# Side-chain replacements in a nanobody against plant SRP72

The target is the putative tetratricopeptide-like helical domain of the signal recognition particle subunit SRP72, from Mesangiospermae.

Target sequence: MAPKPKPASSQPTPPPSVEDLFTTLNKHINASAFQNAVKLSDQILAISSSDEDAIRCKIVALIKDDRIDEALSAIRSSPKSLDDFGFLKAYCLYRQNKLDEALDALKG

Starting nanobody, numbered sequentially along the chain: EVQLVESGGGLVQPGRSLTLSCAASGFIFSLYTMGWYRQAPGKQRELVAAIQIVGTNYADSVKGRFTISRDNAKNSIYLQMNSLRPEDTALYYCAAQEFGESEEYWGQGTQVTVSS

Predicted starting complex, target first:
């Protein structure tokens, strides 16, 4: 088995496709690189603002990066209401010690 | 308390299909990677399929035959197993791991036996 040479750093590459961005995003989440995961999610959302997977990834990465206020803001301002928003919102409110509001979020 | 409950295993003939289900409770489903593992007698436990928020991953031996899916509203994952072979015979486990955490949760397993 012969190794292939790595690409030279001096040659420009085309901008990554949305598929490439998701591949990198998934790698960041799995490696617990949540700050990078938020950045990648924002890149995807700049291309497709209503992408459900990117919306969910951003919220989860914000939660795991301990940016609970930002995660709540992302839920509340999301262009789409996703099927697990009630759970995600309730978790964020719980993390803020807002237990009554967290319970209300689960009733949705 | 985290609980994972597998169902849907059984005895099937080669070439047939089977769908496994795993119902999860006690955690926020979207914060976890979920997957199916299997262990045949005398072999180490091996990954069959995993599913995250985005993306799936399959063992080479099951690509094109098995499909993992998730239903976040029901806190469940599924494994659709097509074109089953005798070498797919194993105890199949559902597993979960929260992103950024090292602790893994496992179900009790459901037996799949592929035999004439």
């Amino acid at each position: 088995m012969a190794p292939k040479p790595k690409p030279a750093s001096s040659q420009p590459t085309p901008p990554p496709s949305v598929e490439d961005l998701f591949t990198t995003l998934n790698k960041h989440i799995n490696a617990s690189a949540f700050q990078n995961a938020v950045k990648l999610s924002d890149q995807i959302l700049a291309i497709s603002s209503s992408d459900e997977d990117a919306i969910r990834c951003k919220i989860v990465a914000l939660i795991k990066d301990d940016r609970i206020d930002e995660a709540l803001s992302a839920i509340r301002s999301s262009p789409k209401s996703l099927d697990d928003f009630g759970f995600l919102k309730a978790y964020c409110l719980y993390r803020q010690n807002k237990l009554d509001e967290a319970l209300d979020a689960l009733k949705g | 308390e985290v609980q994972l409950v597998e169902s849907g295993g059984g005895l099937v003939q080669p070439g047939r299909s089977l769908t496994l289900s795993c119902a999860a409770s006690g955690f926020i489903f979207s914060l976890y990677t979920m997957g199916w593992y299997r262990q045949a007698p005398g072999k180490q436990r091996e990954l069959v399929a995993a599913i995250q928020i985005v993306g799936t991953n399959y063992a080479d031996s099951v690509k094109g035959r098995f499909t993992i899916s998730r239903d976040n509203a029901k806190n469940s994952i599924y494994l659709q197993m097509n074109s089953l072979r005798p070498e797919d015979t194993a105890l199949y486990y559902c597993a979960a791991q929260e992103f950024g955490e090292s602790e893994e949760y496992w179900g009790q397993g459901t037996q799949v036996t592929v035999s004439s």

All structures and binding effects described here are computed rather than measured.

1. Assuming the binder acquires G100K, the complex is predicted to be less stable than with the starting design, our first baseline. The binder's G100, in CDR3, only grazes the target's S32 and F34, and with lysine there the binder cannot be placed reliably. The loop may need glycine's small size or backbone freedom, though no new contacts are available to confirm this.

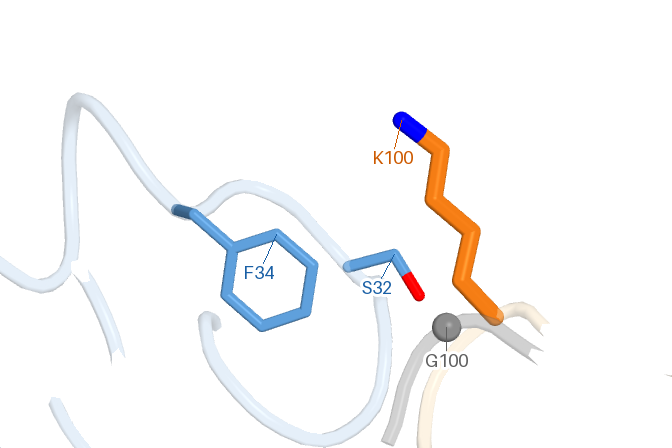
G100K near target S32 and F34, with the old side chain in gray, the new one in orange and target residues in blue. The close-ups each come from a single predicted structure, whose polar contacts are dashed; the text goes by what most predictions agree on, which may be fewer bonds.

2. Once S30E is made, the binder is expected to grip the target more tightly than the baseline does. In CDR1, serine's hydrogen bond to target D84 gives way to a salt bridge with target R56 and packing against target L88. Binder L31 also gains contact with that leucine, and binder Q52 gains a hydrogen bond to target N30. These gains apparently outweigh the like charge of nearby target D83, and S30E enters the baseline.

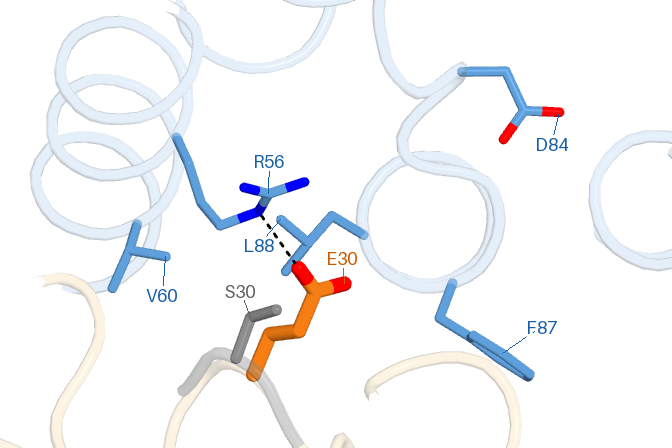
S30E among target R56, V60, D84, F87 and L88.

3. Given E30D+I53L+G100I, the variant is expected to fall far short of the baseline in binding. No dependable bound structure emerges. The shorter aspartate might not reach target R56, leucine reshapes a CDR2 contact with target R56, C57 and V60, and isoleucine might restrict CDR3. This variant cannot separate those possibilities.

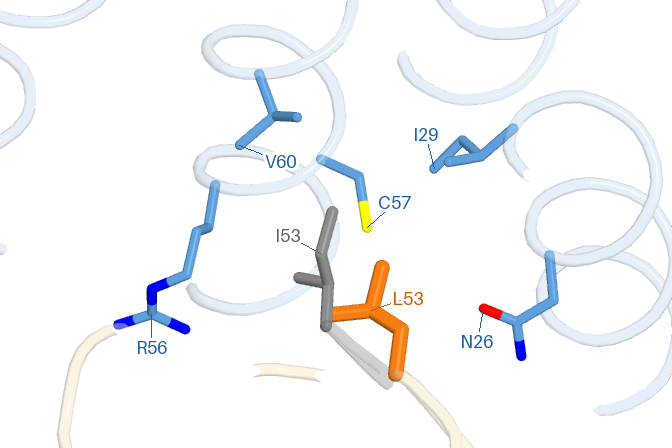
The I53L replacement with target N26, I29, R56, C57 and V60.

4. With L31E, the binder's predicted grip is far worse. In the baseline, L31 of CDR1 rests against the target's V60, I63, L88 and Y91, whereas the glutamate variant has no well-defined placement. Burying a charge in so hydrophobic a patch probably costs it its surrounding water and offers little in return.

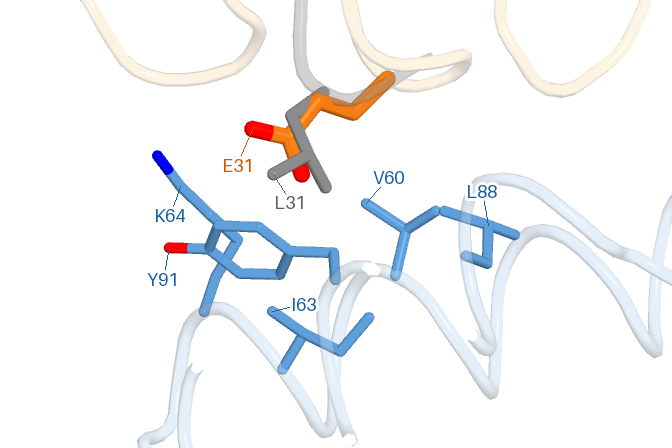
L31E with target V60, I63, K64, L88 and Y91.

5. Assuming the binder takes on I53M+F99W+G100I, the modelled complex is far less stable, and its geometry becomes uncertain. The baseline's F99, in CDR3, lies against target I29, F34 and V60 while its backbone hydrogen-bonds to target K64. Tryptophan may be too bulky there, but the flexible methionine or the loss of glycine could equally be responsible.

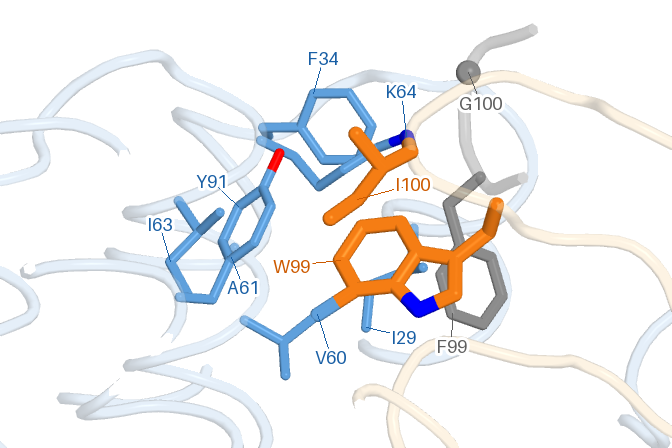
F99W and G100I with target residues including I29, F34, V60 and K64.

6. Once L31P+V54Y+G100M is introduced, the binder is predicted to hold the target far more loosely, with no trustworthy bound arrangement. Proline removes the hydrophobic reach of binder L31 and constrains the backbone. Tyrosine puts a large ring where V54, in CDR2, fits against target F22 and D53 and makes a backbone hydrogen bond to target N26. Methionine adds bulk in place of glycine, so any of the three could contribute.

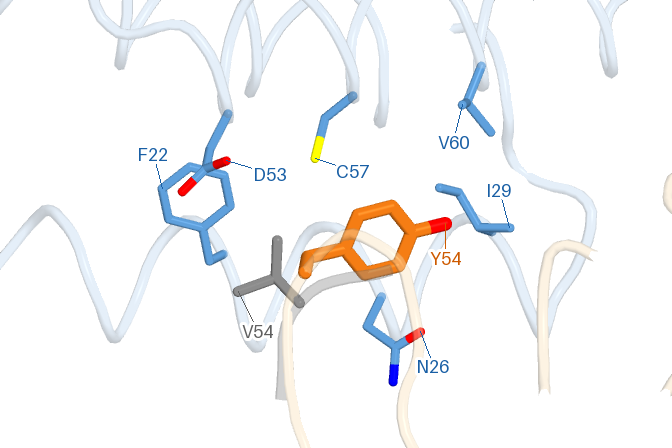
V54Y with target residues including F22, N26, D53 and C57.

7. Given I53L alone, the variant is expected to roughly equal the baseline in binding. Leucine touches target R56, C57 and V60 just as isoleucine does, so the site seems to accept either branching pattern. This suggests that the loss in variant 3 comes from its other replacements or from the combination. The baseline keeps I53.

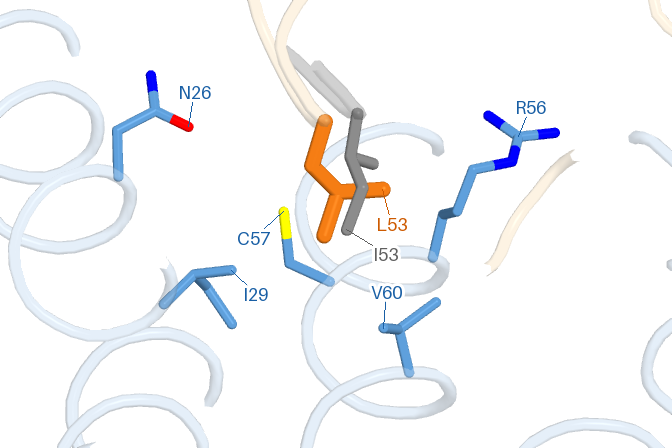
I53L beside target N26, I29, R56, C57 and V60.

8. With F99D, the computed grip on the target is far worse, and no clear binding mode remains. Aspartate cannot cover target I29, F34 and V60 as the phenyl ring does. Target K64 might look like a partner for an acid, but binder E98 and E101 already pair with it in the baseline, and hydrophobic packing seems to matter more here.

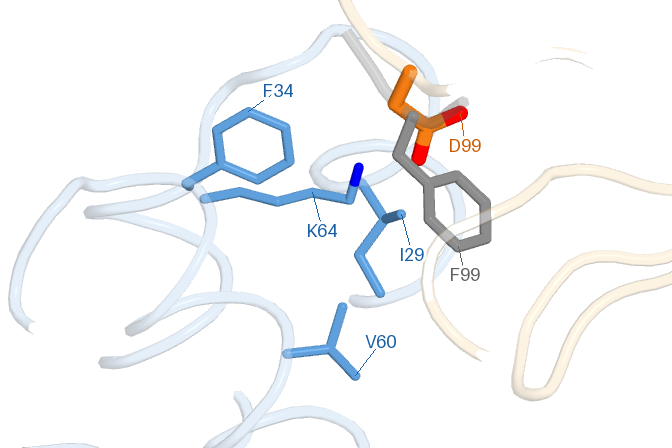
F99D with target I29, F34, V60 and K64.

9. Assuming the binder acquires I28F in CDR1, the complex is predicted to be less stable. Both side chains lie against target Y91, so the contacts do not explain the loss. Placing one aromatic ring beside another does not guarantee a better fit.

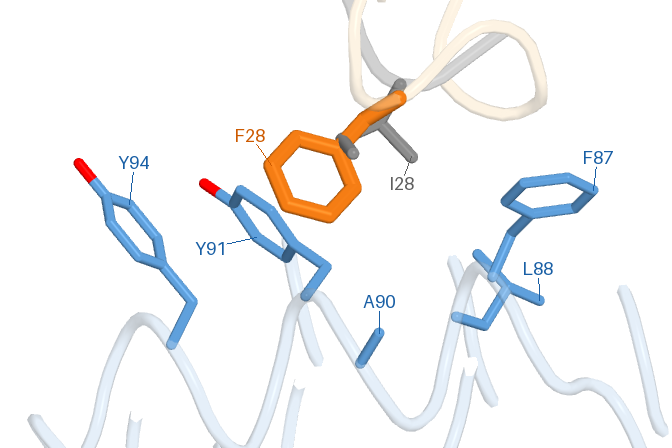
I28F near target F87, L88, A90, Y91 and Y94.

10. Once I53P is made, the binder is expected to grip more loosely than the baseline does. Proline still touches target R56 but gives up target C57 and V60. Binder V54 picks up contact with C57, while binder Q52 loses its hydrogen bond to target N30. Proline's short, rigid ring probably both underfills the site and disturbs CDR2.

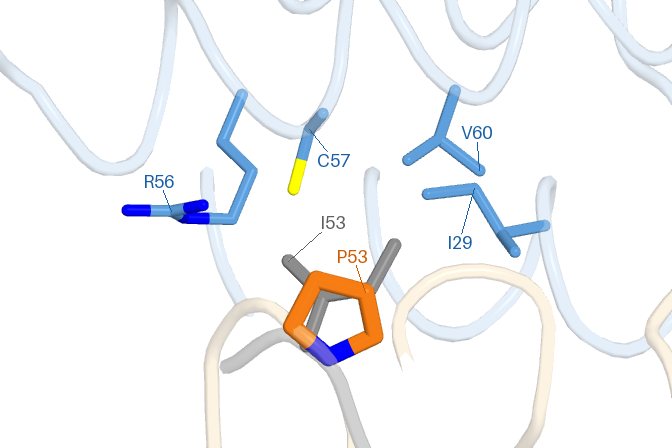
I53P with target I29, R56, C57 and V60.

11. Given F99Y, the variant is expected to surpass the baseline in binding. Tyrosine preserves the ring's packing against target I29, F34 and V60 and the backbone hydrogen bond to target K64, and binder V54 now meets target C57. The added hydroxyl shows no bond of its own, so a subtle improvement in fit is only a possible explanation. The baseline now carries S30E+F99Y.

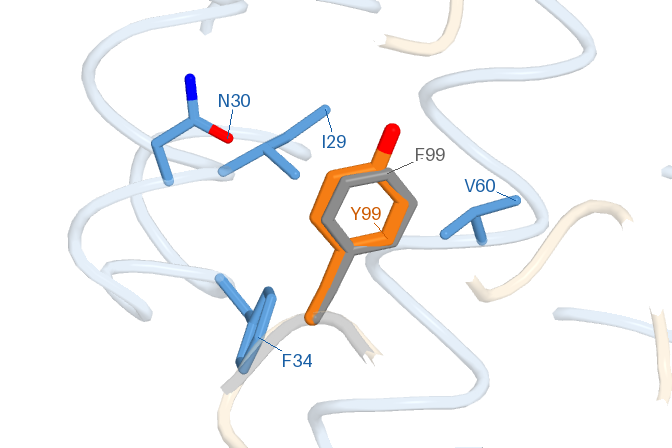
F99Y with target I29, N30, F34 and V60.

12. With E30I, the binder is predicted to grip the target worse. Isoleucine lies against target R56, V60 and L88 but cannot form the salt bridge. Binder L31 also loses contact with target L88, as does binder I53 with target R56. Pairing charges with the arginine seems to be worth more than adding nonpolar surface, even though the like charge beside target D83 is gone.

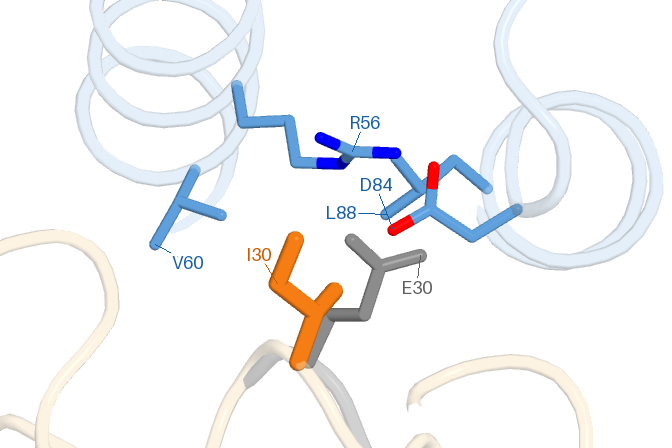
E30I with target R56, V60, D84 and L88.

13. Assuming the binder takes on G55S, the modelled complex is about as stable as before. Glycine and serine at this CDR2 position both merely brush target N26. There appears to be room for a small side chain, but it makes no firm contact here, and the baseline keeps G55.

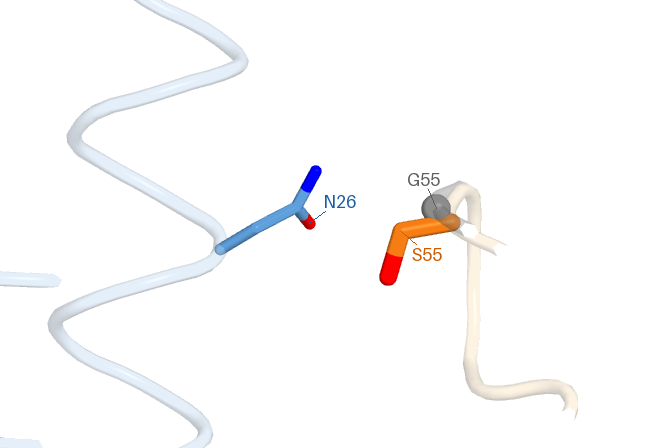
G55S beside target N26.

14. Once L31K is made, the predicted hold on the target is far looser, and the binder has no reliable placement. Lysine brings a charge to the spot where leucine meets target V60, I63, L88 and Y91. Since glutamate also fares badly in variant 4, this patch probably disfavors charge of either sign.

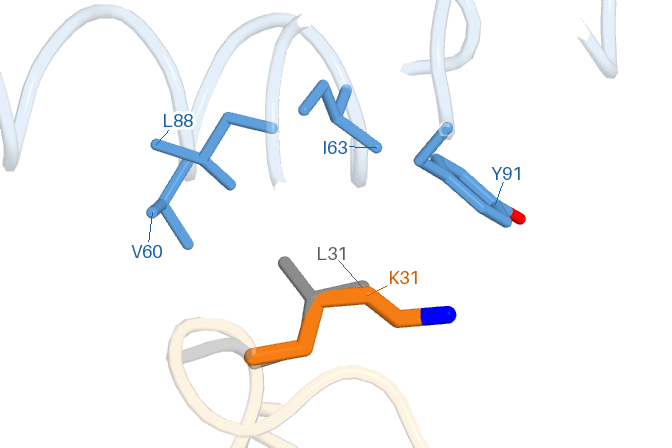
L31K with target V60, I63, L88 and Y91.

15. Given E30F+I53L+Y99F, the variant is expected to fall far below the baseline in binding. Binder F30 lies against target D84, F87 and L88, with no salt bridge. Binder L53 trades target R56 for target I29, binder F99 lacks the contact with target F34, and binder L31 loses target L88, although binder Q52 gains packing against target N26. Variants 11 and 12 make the losses of tyrosine and glutamate plausible causes, but their shares cannot be separated.

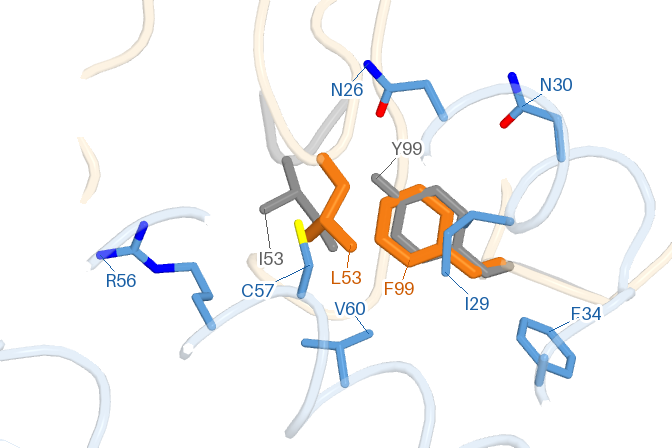
Y99F and I53L with target residues including I29, F34, R56, C57 and V60.

16. With F29I+G55S+S102D, the binder is predicted to grip the target better, and all three replacements are kept. Binder S55 now hydrogen-bonds to target N26, and binder I28 gains contact with target F87. Binder positions 29 (CDR1) and 102 (CDR3) make no lasting contact with the target before or after. Because G55S alone changes little, one or both of its companions may help indirectly, perhaps by adjusting the loops, but neither is tested alone.

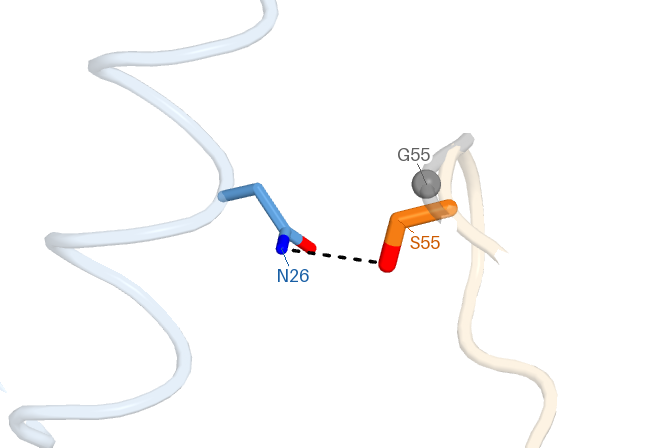
The G55S replacement with target N26.

The best design overall carries F29I+S30E+G55S+F99Y+S102D. It is predicted to bind far better than the starting nanobody, and its interface is modelled with confidence.

Final sequence: EVQLVESGGGLVQPGRSLTLSCAASGFIIELYTMGWYRQAPGKQRELVAAIQIVSTNYADSVKGRFTISRDNAKNSIYLQMNSLRPEDTALYYCAAQEYGEDEEYWGQGTQVTVSS

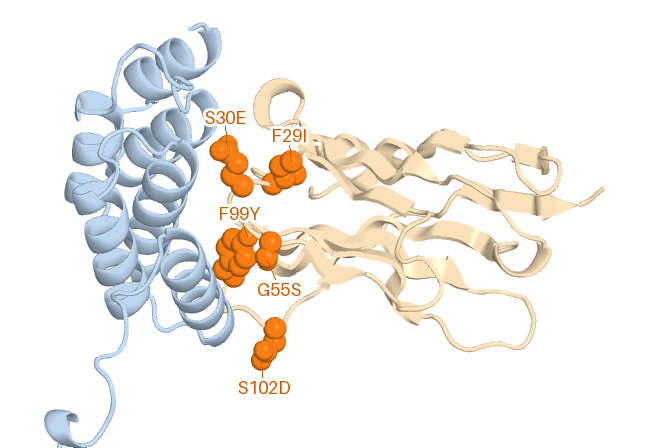
The whole final complex, with the target in pale blue, the binder in pale orange and side chains that differ from the start as orange spheres.

For this target, the predictions favor a hydrophobic center built from all three binder loops around target V60. Binder position 31 suits leucine, which also meets target I63, L88 and Y91. Position 53 suits isoleucine or leucine against target R56 and C57. Position 99 suits an aromatic ring against target I29 and F34, with tyrosine ahead of phenylalanine. Binder I28 extends the packing to target F87 and Y91, framework N75 also touches that F87, and binder V54 covers target F22, N26, D53 and C57.

Around this center, the predictions favor matched polar partners. Glutamate at binder position 30 pairs with target R56, and serine at 55, in the company of F29I+S102D, hydrogen-bonds to target N26. Binder Q52 bonds to target N26 and N30, and binder E98 and E101 pair with target K64, although no variant tests those three positions.

The predictions argue against charge at binder position 31, aspartate at 99, proline at 53, phenylalanine at 28 and trading E30 for a nonpolar residue. They also favor keeping glycine at 100, since every variant that replaces it fares worse, though only lysine is tested there alone.